# Fitting a minibinder to a strand edge of dihydrofolate reductase

An exposed strand edge poses a mixed chemical problem: its backbone offers hydrogen bonds, while the side chains around it range from aromatic to charged. Here a 94-residue minibinder meets such a site on dihydrofolate reductase from Candidatus Cloacimonadota. All structures and binding outcomes are computed predictions, with nothing measured experimentally.

Target sequence: MMNSISKLPDLKLSLIVAMDRNGLIGYQNHIPWRIPEDLAYFRKKTLNHTVIMGKNTWMSLGNTLDQRVNIILTHDHNFYVPGAIVCHNVTECLQHCKPDEEVFVIGGSQIFKLFLPLISKMYITRIDAEFEGDTWFPEINWDEWELIFFEQKKSKTGYLLTISEYVRKDENWKPELPVE

Starting binder: GMSMKELREFEKKLEKMTVSELLKILLEEENSFKRLQILSQIFRRIDPNVSFIIYPKDKGWYLKLDPNYDKEYKLDKDSVGELFDELLKIARKR

Backbone model:
């Protein structure tokens, strides 16, 4: 059985997120928009995969996501959810991830930031609008990422959506466990 | 490096440009991320209801328009003129 450090090169961690023009992802622990195409896209990409989220993201969803292994990362050692795996650090989360199977980090902001050193692929939906909110996608250097897929379309609710996939530009990039 | 703030500033700059100006800088821009932002802005101006997909294939980048997935347009320095002419045809029909 491989330890966590030797396992890192075989893990495929991605993040998936929808954000407004300014990188907003949330308001008062809720997504400030309701866009059926975005919900359908999210389900399509994550179905039958492992998802990793923070406690606040799980609370905003209200239920575990069906047909997915749900991992919830929290500092709260008294937190328990039937049907989900509760972890208290990144290494614990990774122990539940299978090599060569894509795992999706789904938020929120602090969870994205924590896992970013391990992320090799991003699925990003941008909504061409500005919403009121209090939670943003963490700062990243977009120059480090290479676009491999882009789609632009109009939602039934009238929003212009851009749906993109990014991978690391550096062919020699390696995942690193966060120092905290 | 390009932060979200720098991305937003770049997008605001593009929002103030005409389609003709956007096409001119598209031909000169070599950063694929910035090129994509310029293309997105052009299509927003021409027809936001027209969907498109851009993806890598073989040794290049290709574009498909939503209403006609049978046609691929290669996105390279030799073919950008053809794409420009096609975008103008779409704009004139609208």
């Amino acid at each position: 059985m491989m330890n966590s450090i030797s396992k890192l090169p075989d893990l495929k961690l991605s993040l998936i997120v929808a954000m407004d023009r300014n990188g907003l992802i949330g308001y008062q622990n809720h997504i400030p928009w309701r866009i059926p195409e975005d919900l359908a896209y999210f389900r399509k990409k994550t179905l039958n995969h492992t998802v990793i989220m923070g406690k606040n993201t799980w609370m905003s969803l209200g239920n575990t996501l069906d047909q997915r292994v749900n991992i919830i990362l929290t500092h709260d050692h008294n937190f328990y959810v039937p049907g989900a795996i509760v972890c208290h650090n990144v290494t614990e989360c990774l122990q539940h991830c299978k090599p060569d199977e894509e795992v999706f980090v789904i938020g929120g902001s602090q969870i994205f930031k924590l896992f970013l050193p391990l992320i090799s692929k991003m699925y990003i939906t941008r909504i061409d609008a500005e919403f009121e909110g209090d939670t943003w996608f963490p700062e990243i250097n977009w120059d480090e990422w290479e676009l491999i897929f882009f789609e632009q379309k109009k939602s039934k609710t009238g929003y212009l959506l851009t749906i993109s996939e990014y991978v690391r530009k550096d062919e020699n990039w390696k995942p690193e466990l966060p120092v905290e | 490096g390009m932060s979200m703030k720098e991305l937003r500033e770049f997008e605001k700059k593009l929002e103030k440009m005409t389609v003709s100006e956007l096409l001119k800088i598209l031909l000169e821009e070599e950063n694929s991320f910035k090129r994509l932002q310029i293309l997105s802005q052009i299509f927003r101006r021409i027809d936001p209801n027209v969907s498109f997909i851009i993806y890598p294939k073989d040794k290049g980048w290709y574009l498909k328009l939503d209403p006609n997935y049978d046609k691929e347009y290669k996105l390279d320095k030799d073919s950008v003129g053809e794409l420009f002419d096609e975008l103008l045809k779409i704009a004139r029909k609208r």

Each step makes one or more changes to the parent sequence, the best binder so far.

## The aromatic patch and the strand edge

Step 1 pairs F33->M with F43->I in the binder's third helix. F33 rests against target W142 and Y166, while F43 only grazes target Q152. The pair is predicted to destabilize the complex and is dropped. M33 hardly reaches Y166, and I43 makes no lasting target contact. Lost aromatic packing may contribute, but the two effects cannot be separated.

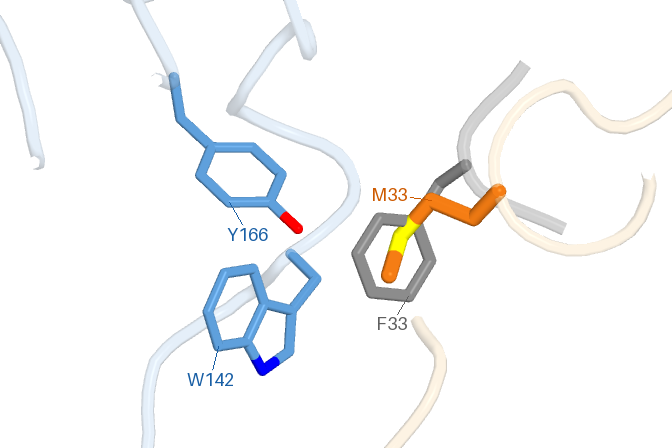
F33->M beside target W142 and Y166, with the old side chain gray, the new one orange and target residues blue. Only one of the repeated predictions is pictured each time, with dashes for its possible hydrogen bonds; only those that persist from model to model count as bonds in the text.

Step 2 makes I53->V in the binder's first strand, where isoleucine lies against target F149 and E151. Predicted stability is about the same, and I53 stays. Valine touches both residues too, so the extra carbon of isoleucine seems to add little.

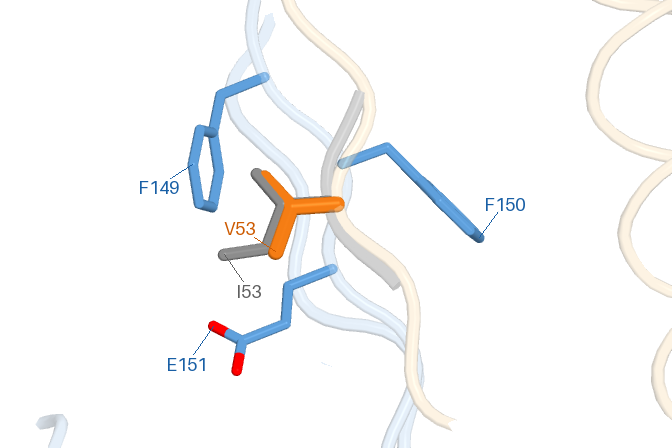
I53->V with target F149, F150 and E151.

## The amino terminus and first helix

In step 3, E11->Q replaces a glutamate that forms a salt bridge with target R126. This is predicted to destabilize the complex, so E11 remains. Q11 only brushes target R21 and R126, and binder M2 loses its packing against target W142. Glutamine has nearly the same shape as glutamate, which points to the missing charge as the cause.

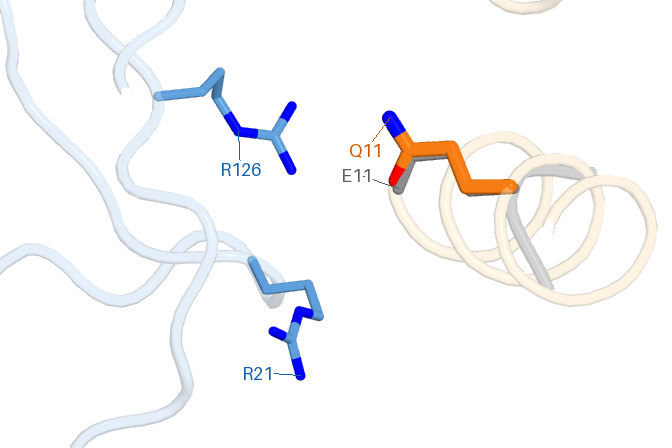
E11->Q with target R21 and R126.

Step 4 combines M2->I and M4->V. The M2 backbone hydrogen-bonds to target N141, W142 and D143, and the M4 backbone to target E139. Both methionines lie against W142, and M4 also meets target N22. The changes are predicted to destabilize the complex and are discarded.

I2 makes only glancing contacts, and V4 retains just N22. The bridge from binder E11 to target R126 disappears, and binder R44 comes near the like-charged target R21. These beta-branched side chains may unseat the terminal segment, though neither can be blamed alone.

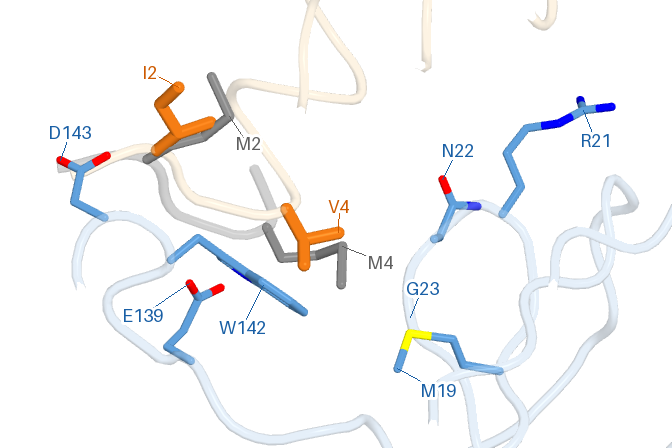
M2->I and M4->V with target residues including N22, E139, W142 and D143.

Step 5 tries E11->M, again at the salt-bridge partner of target R126. It is predicted to destabilize the complex greatly, and the parent sequence stands. The binder can no longer be placed with confidence, so its new contacts are unknown. Both uncharged replacements fare worse than glutamate, consistent with a need for negative charge here.

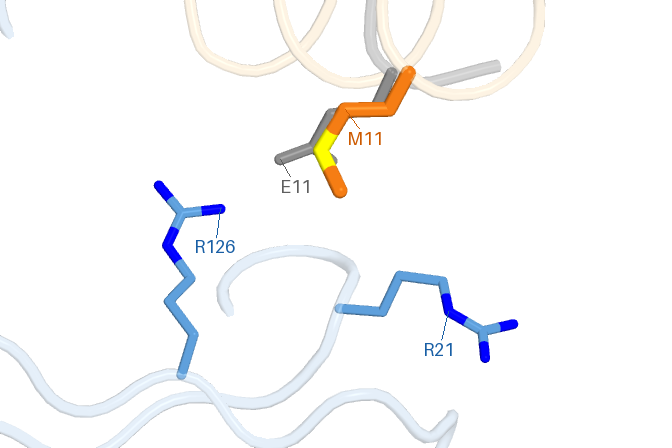
E11->M with target R21 and R126.

## The paired strand and the helix beside it

Step 6 joins S51->Y to F52->H. S51 touches target K153, while F52 lies against target F150 and Q152 and shares a backbone hydrogen bond with Q152. Together they are predicted to destabilize the complex, and neither is kept. The modelled placement is too uncertain to read contacts from. Added bulk at 51 or a more polar ring at 52 could be responsible.

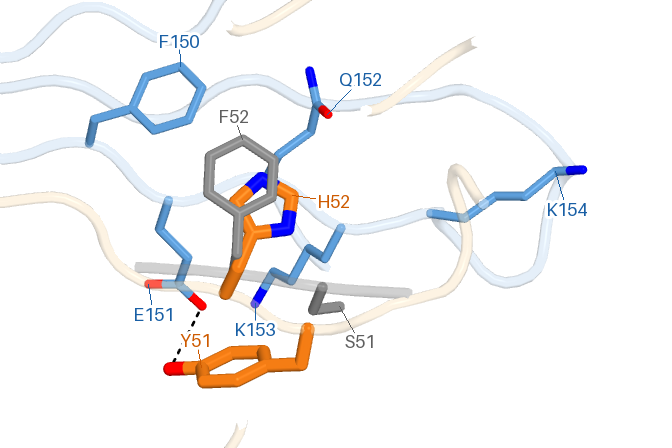
S51->Y and F52->H along target F150 through K154.

Step 7 makes L36->M in the third helix, where leucine sits against target L147 and F150. The change is predicted to stabilize the complex and enters the parent sequence. M36 keeps both partners, while binder N49 loses its hydrogen bond to target K154. A flexible, unbranched side chain may fit more easily, but the contacts do not explain the gain.

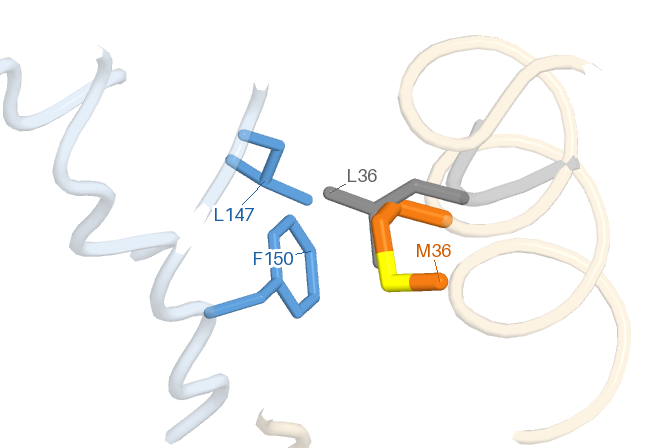
L36->M with target L147 and F150.

In step 8, I54->F alters a strand residue that touches target F150 and pairs with its backbone. Phenylalanine is predicted to stabilize the complex and is carried forward. It preserves both interactions and also reaches target L147. The larger ring probably covers more hydrophobic surface without disturbing the strand pairing.

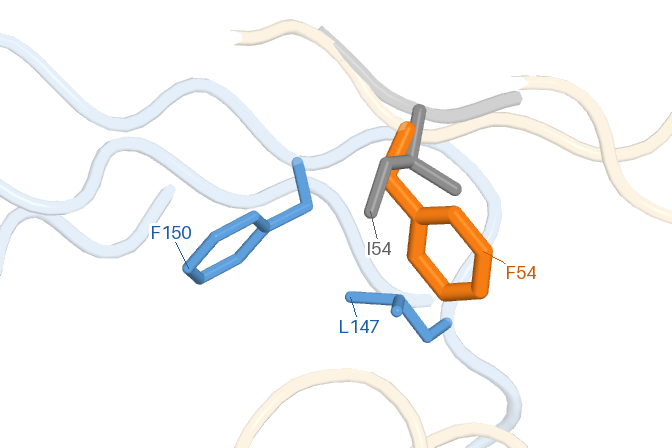
I54->F with target L147 and F150.

Step 9 combines F33->Q and M36->A. F33 contacts target W142 and Y166, and M36 contacts target L147 and F150. The pair is predicted to stabilize the complex, and both changes join the parent sequence.

Q33 gives up W142 but lies against Y166 and hydrogen-bonds to it. A36 touches only F150, and binder W61 also loses contact with L147. An amide may suit the tyrosine's polar hydroxyl, and binder F54, already covering L147, may make bulk at 36 unnecessary. Neither change is tested alone, so the credit belongs to the pair.

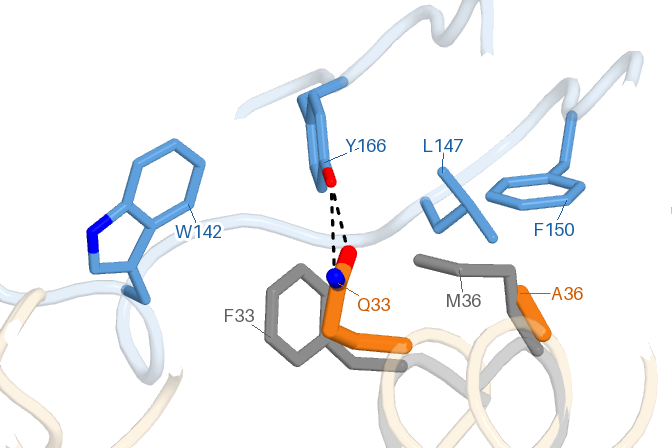
F33->Q and M36->A with target W142, L147, F150 and Y166.

## The binder's flanking loops

Step 10 makes M2->K, where methionine leans on target W142 and its backbone bonds to target N141, W142 and D143. Predicted stability hardly moves, and M2 stays.

K2 keeps the backbone bonds to N141 and W142, loses the W142 packing and forms a salt bridge with D143. Elsewhere, binder W61 gains contact with target I148, and binder S32 loses a hydrogen bond that it makes to the target L147 backbone in the parent sequence. The gains and losses may cancel.

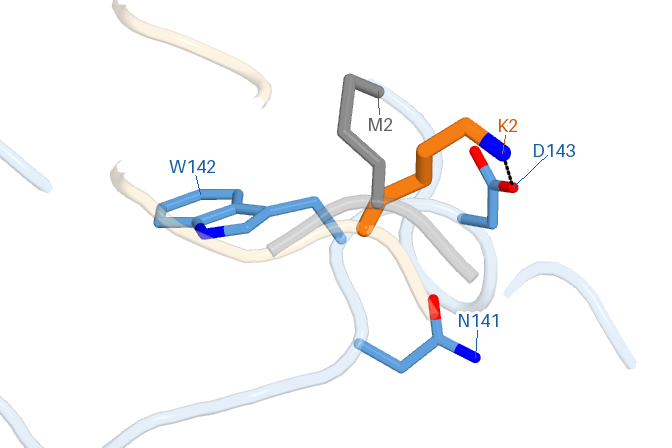
M2->K with target N141, W142 and D143.

Step 11 repeats M2->K, at the same contact with target N141 through D143, and adds S3->T, where serine skims target E139, I140 and W142. The complex is predicted to be about as stable as before, so neither is adopted. K2 holds the backbone bonds to all three partners and rests on D143, while T3 stays as peripheral as serine. Position 2 seems to work largely through its backbone.

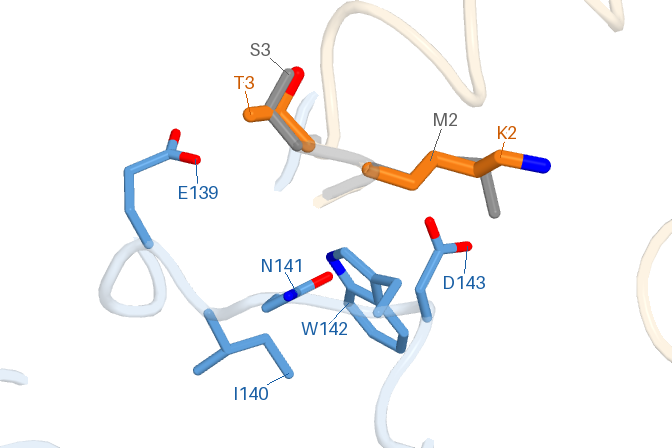
M2->K and S3->T along target E139 through D143.

Step 12 introduces P48->E in the loop before the binder's first strand, where proline has only faint contact with target K154 and L160. The change is predicted to destabilize the complex severely and is rejected. E48 has the same faint contacts, and binder W61 regains target L147, neither of which explains the loss. Proline's restricted backbone may help position the strand that follows.

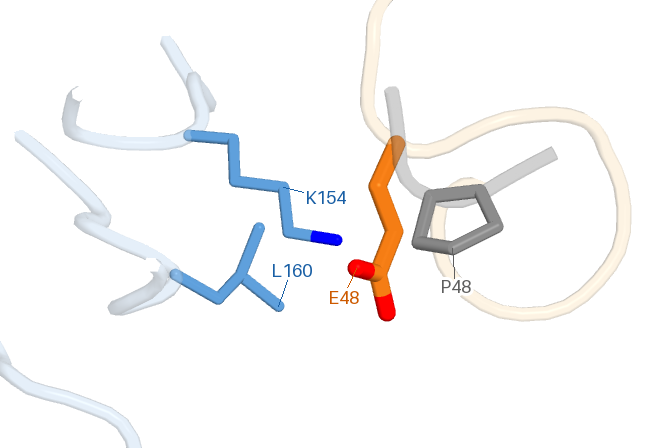
P48->E with target K154 and L160.

In step 13, G1->M adds a side chain to a residue that scarcely meets target N141 and D143. The predicted effect is neutral, and G1 remains. M1 engages them no further, and the bond from binder S32 to target L147 is lost. The new side chain probably finds little surface to cover.

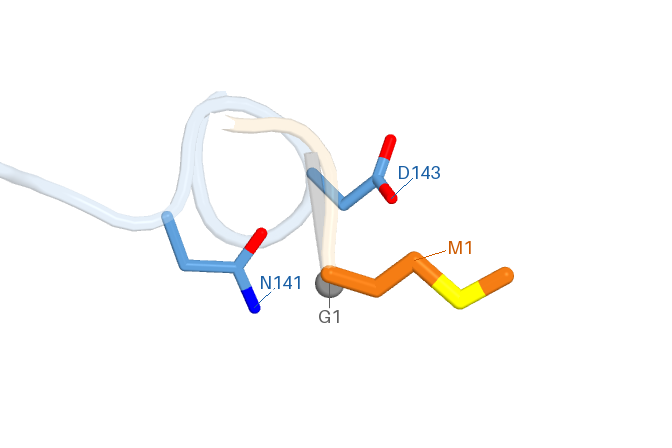
G1->M with target N141 and D143.

## Contacts around target Q152 and N22

Step 14 makes S40->A in the third helix, where serine touches target F150 and hydrogen-bonds to target Q152. Predicted stability is essentially unchanged, and S40 is retained. A40 still touches F150 and bonds to Q152 through its own backbone. Target L147 gains contact with binder W61 and loses its bond to binder S32. The hydroxyl at 40 appears dispensable.

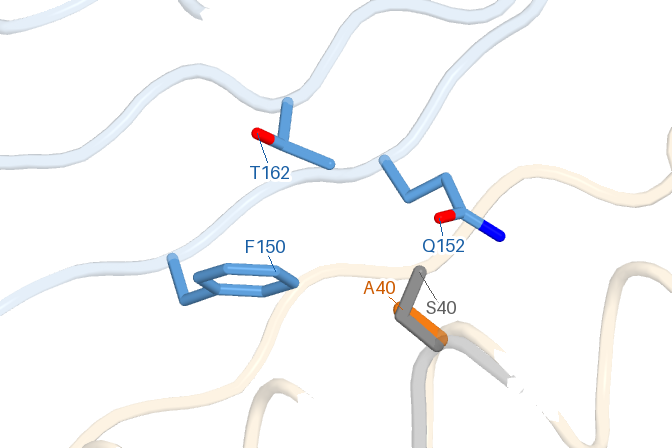
S40->A with target F150, Q152 and T162.

Step 15 tries M4->L, where methionine contacts target N22 and W142 and makes a backbone bond to target E139. The complex is predicted to be neither stabilized nor destabilized appreciably, so M4 stays. L4 keeps only N22, binder W61 picks up target I148, and binder S32 loses its bond to target L147. Valine loses the same position 4 contacts in step 4, so that setback may owe more to I2, to valine's shape or to their combination.

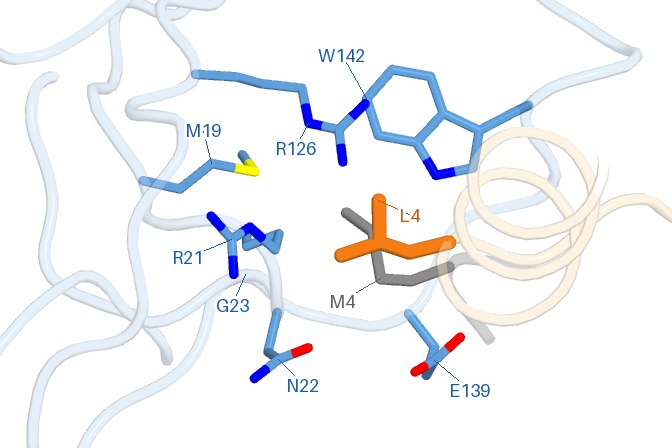
M4->L with target residues including N22, E139 and W142.

Step 16 makes F52->L, replacing a residue that packs against target F150 and Q152 and pairs with the Q152 backbone. Leucine is predicted to destabilize the complex sharply and is not kept. The backbone bond survives, but the side-chain packing is gone, and binder S51 loses contact with target K153. Strand pairing alone seems insufficient here, and a need for a broad, nonpolar ring would also fit the histidine result in step 6.

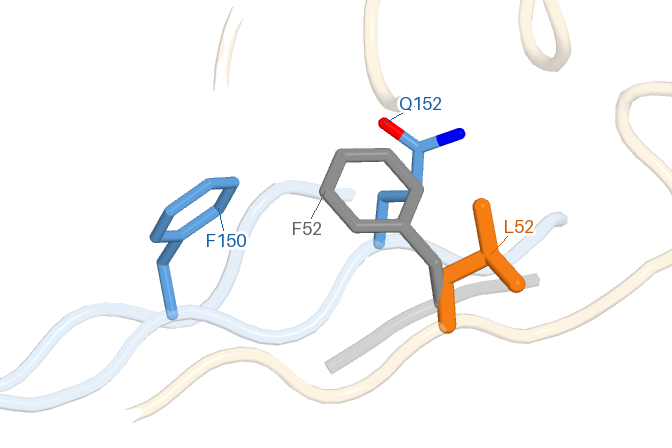
F52->L with target F150 and Q152.

## The whole interface

The best design is the parent sequence from step 9, which differs from the start by F33->Q, L36->A and I54->F. Its complex is predicted to be far more stable than the starting one, and its interface is modelled with confidence.

Final binder: GMSMKELREFEKKLEKMTVSELLKILLEEENSQKRAQILSQIFRRIDPNVSFIFYPKDKGWYLKLDPNYDKEYKLDKDSVGELFDELLKIARKR

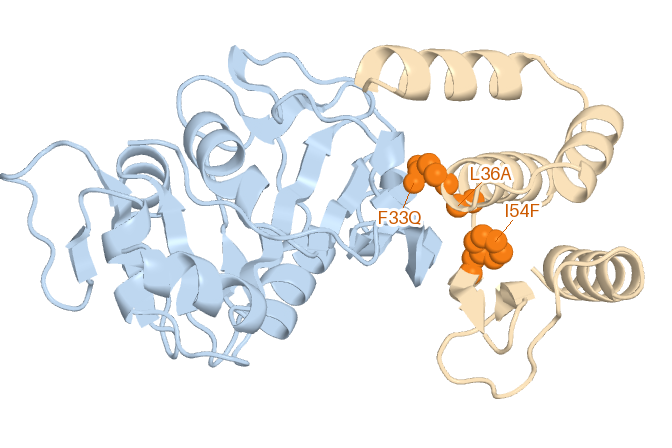
The final complex, with the target pale blue, the binder pale orange and side chains that differ from the start as orange spheres.

The predictions favor a binder strand that pairs with the backbone of target F150 and Q152 and carries phenylalanine at 52 and 54, covering target L147, F150 and Q152. Between these rings, binder position 53 accepts isoleucine or valine. In the third helix, they favor glutamine at 33, bonded to target Y166, together with a small alanine at 36, a pair tested only with F54 present.

They also favor a negative charge at binder position 11, facing target R126, and a terminal backbone that lies along target N141 through D143. Binder R8 and R44 form salt bridges with target E130 and D128, respectively, though no step tests them. Methionine at binder position 1, lysine at 2 with or without threonine at 3, leucine at 4 and alanine at 40 are tolerated without clear gain.

In the binder, the predictions argue against removing the charge at 11, trading the ring at 52 for leucine, or placing isoleucine and valine together at 2 and 4. The paired changes M33 with I43 and Y51 with H52 are also disfavored. So is glutamate in place of P48, a residue that appears to matter even though it hardly meets the target.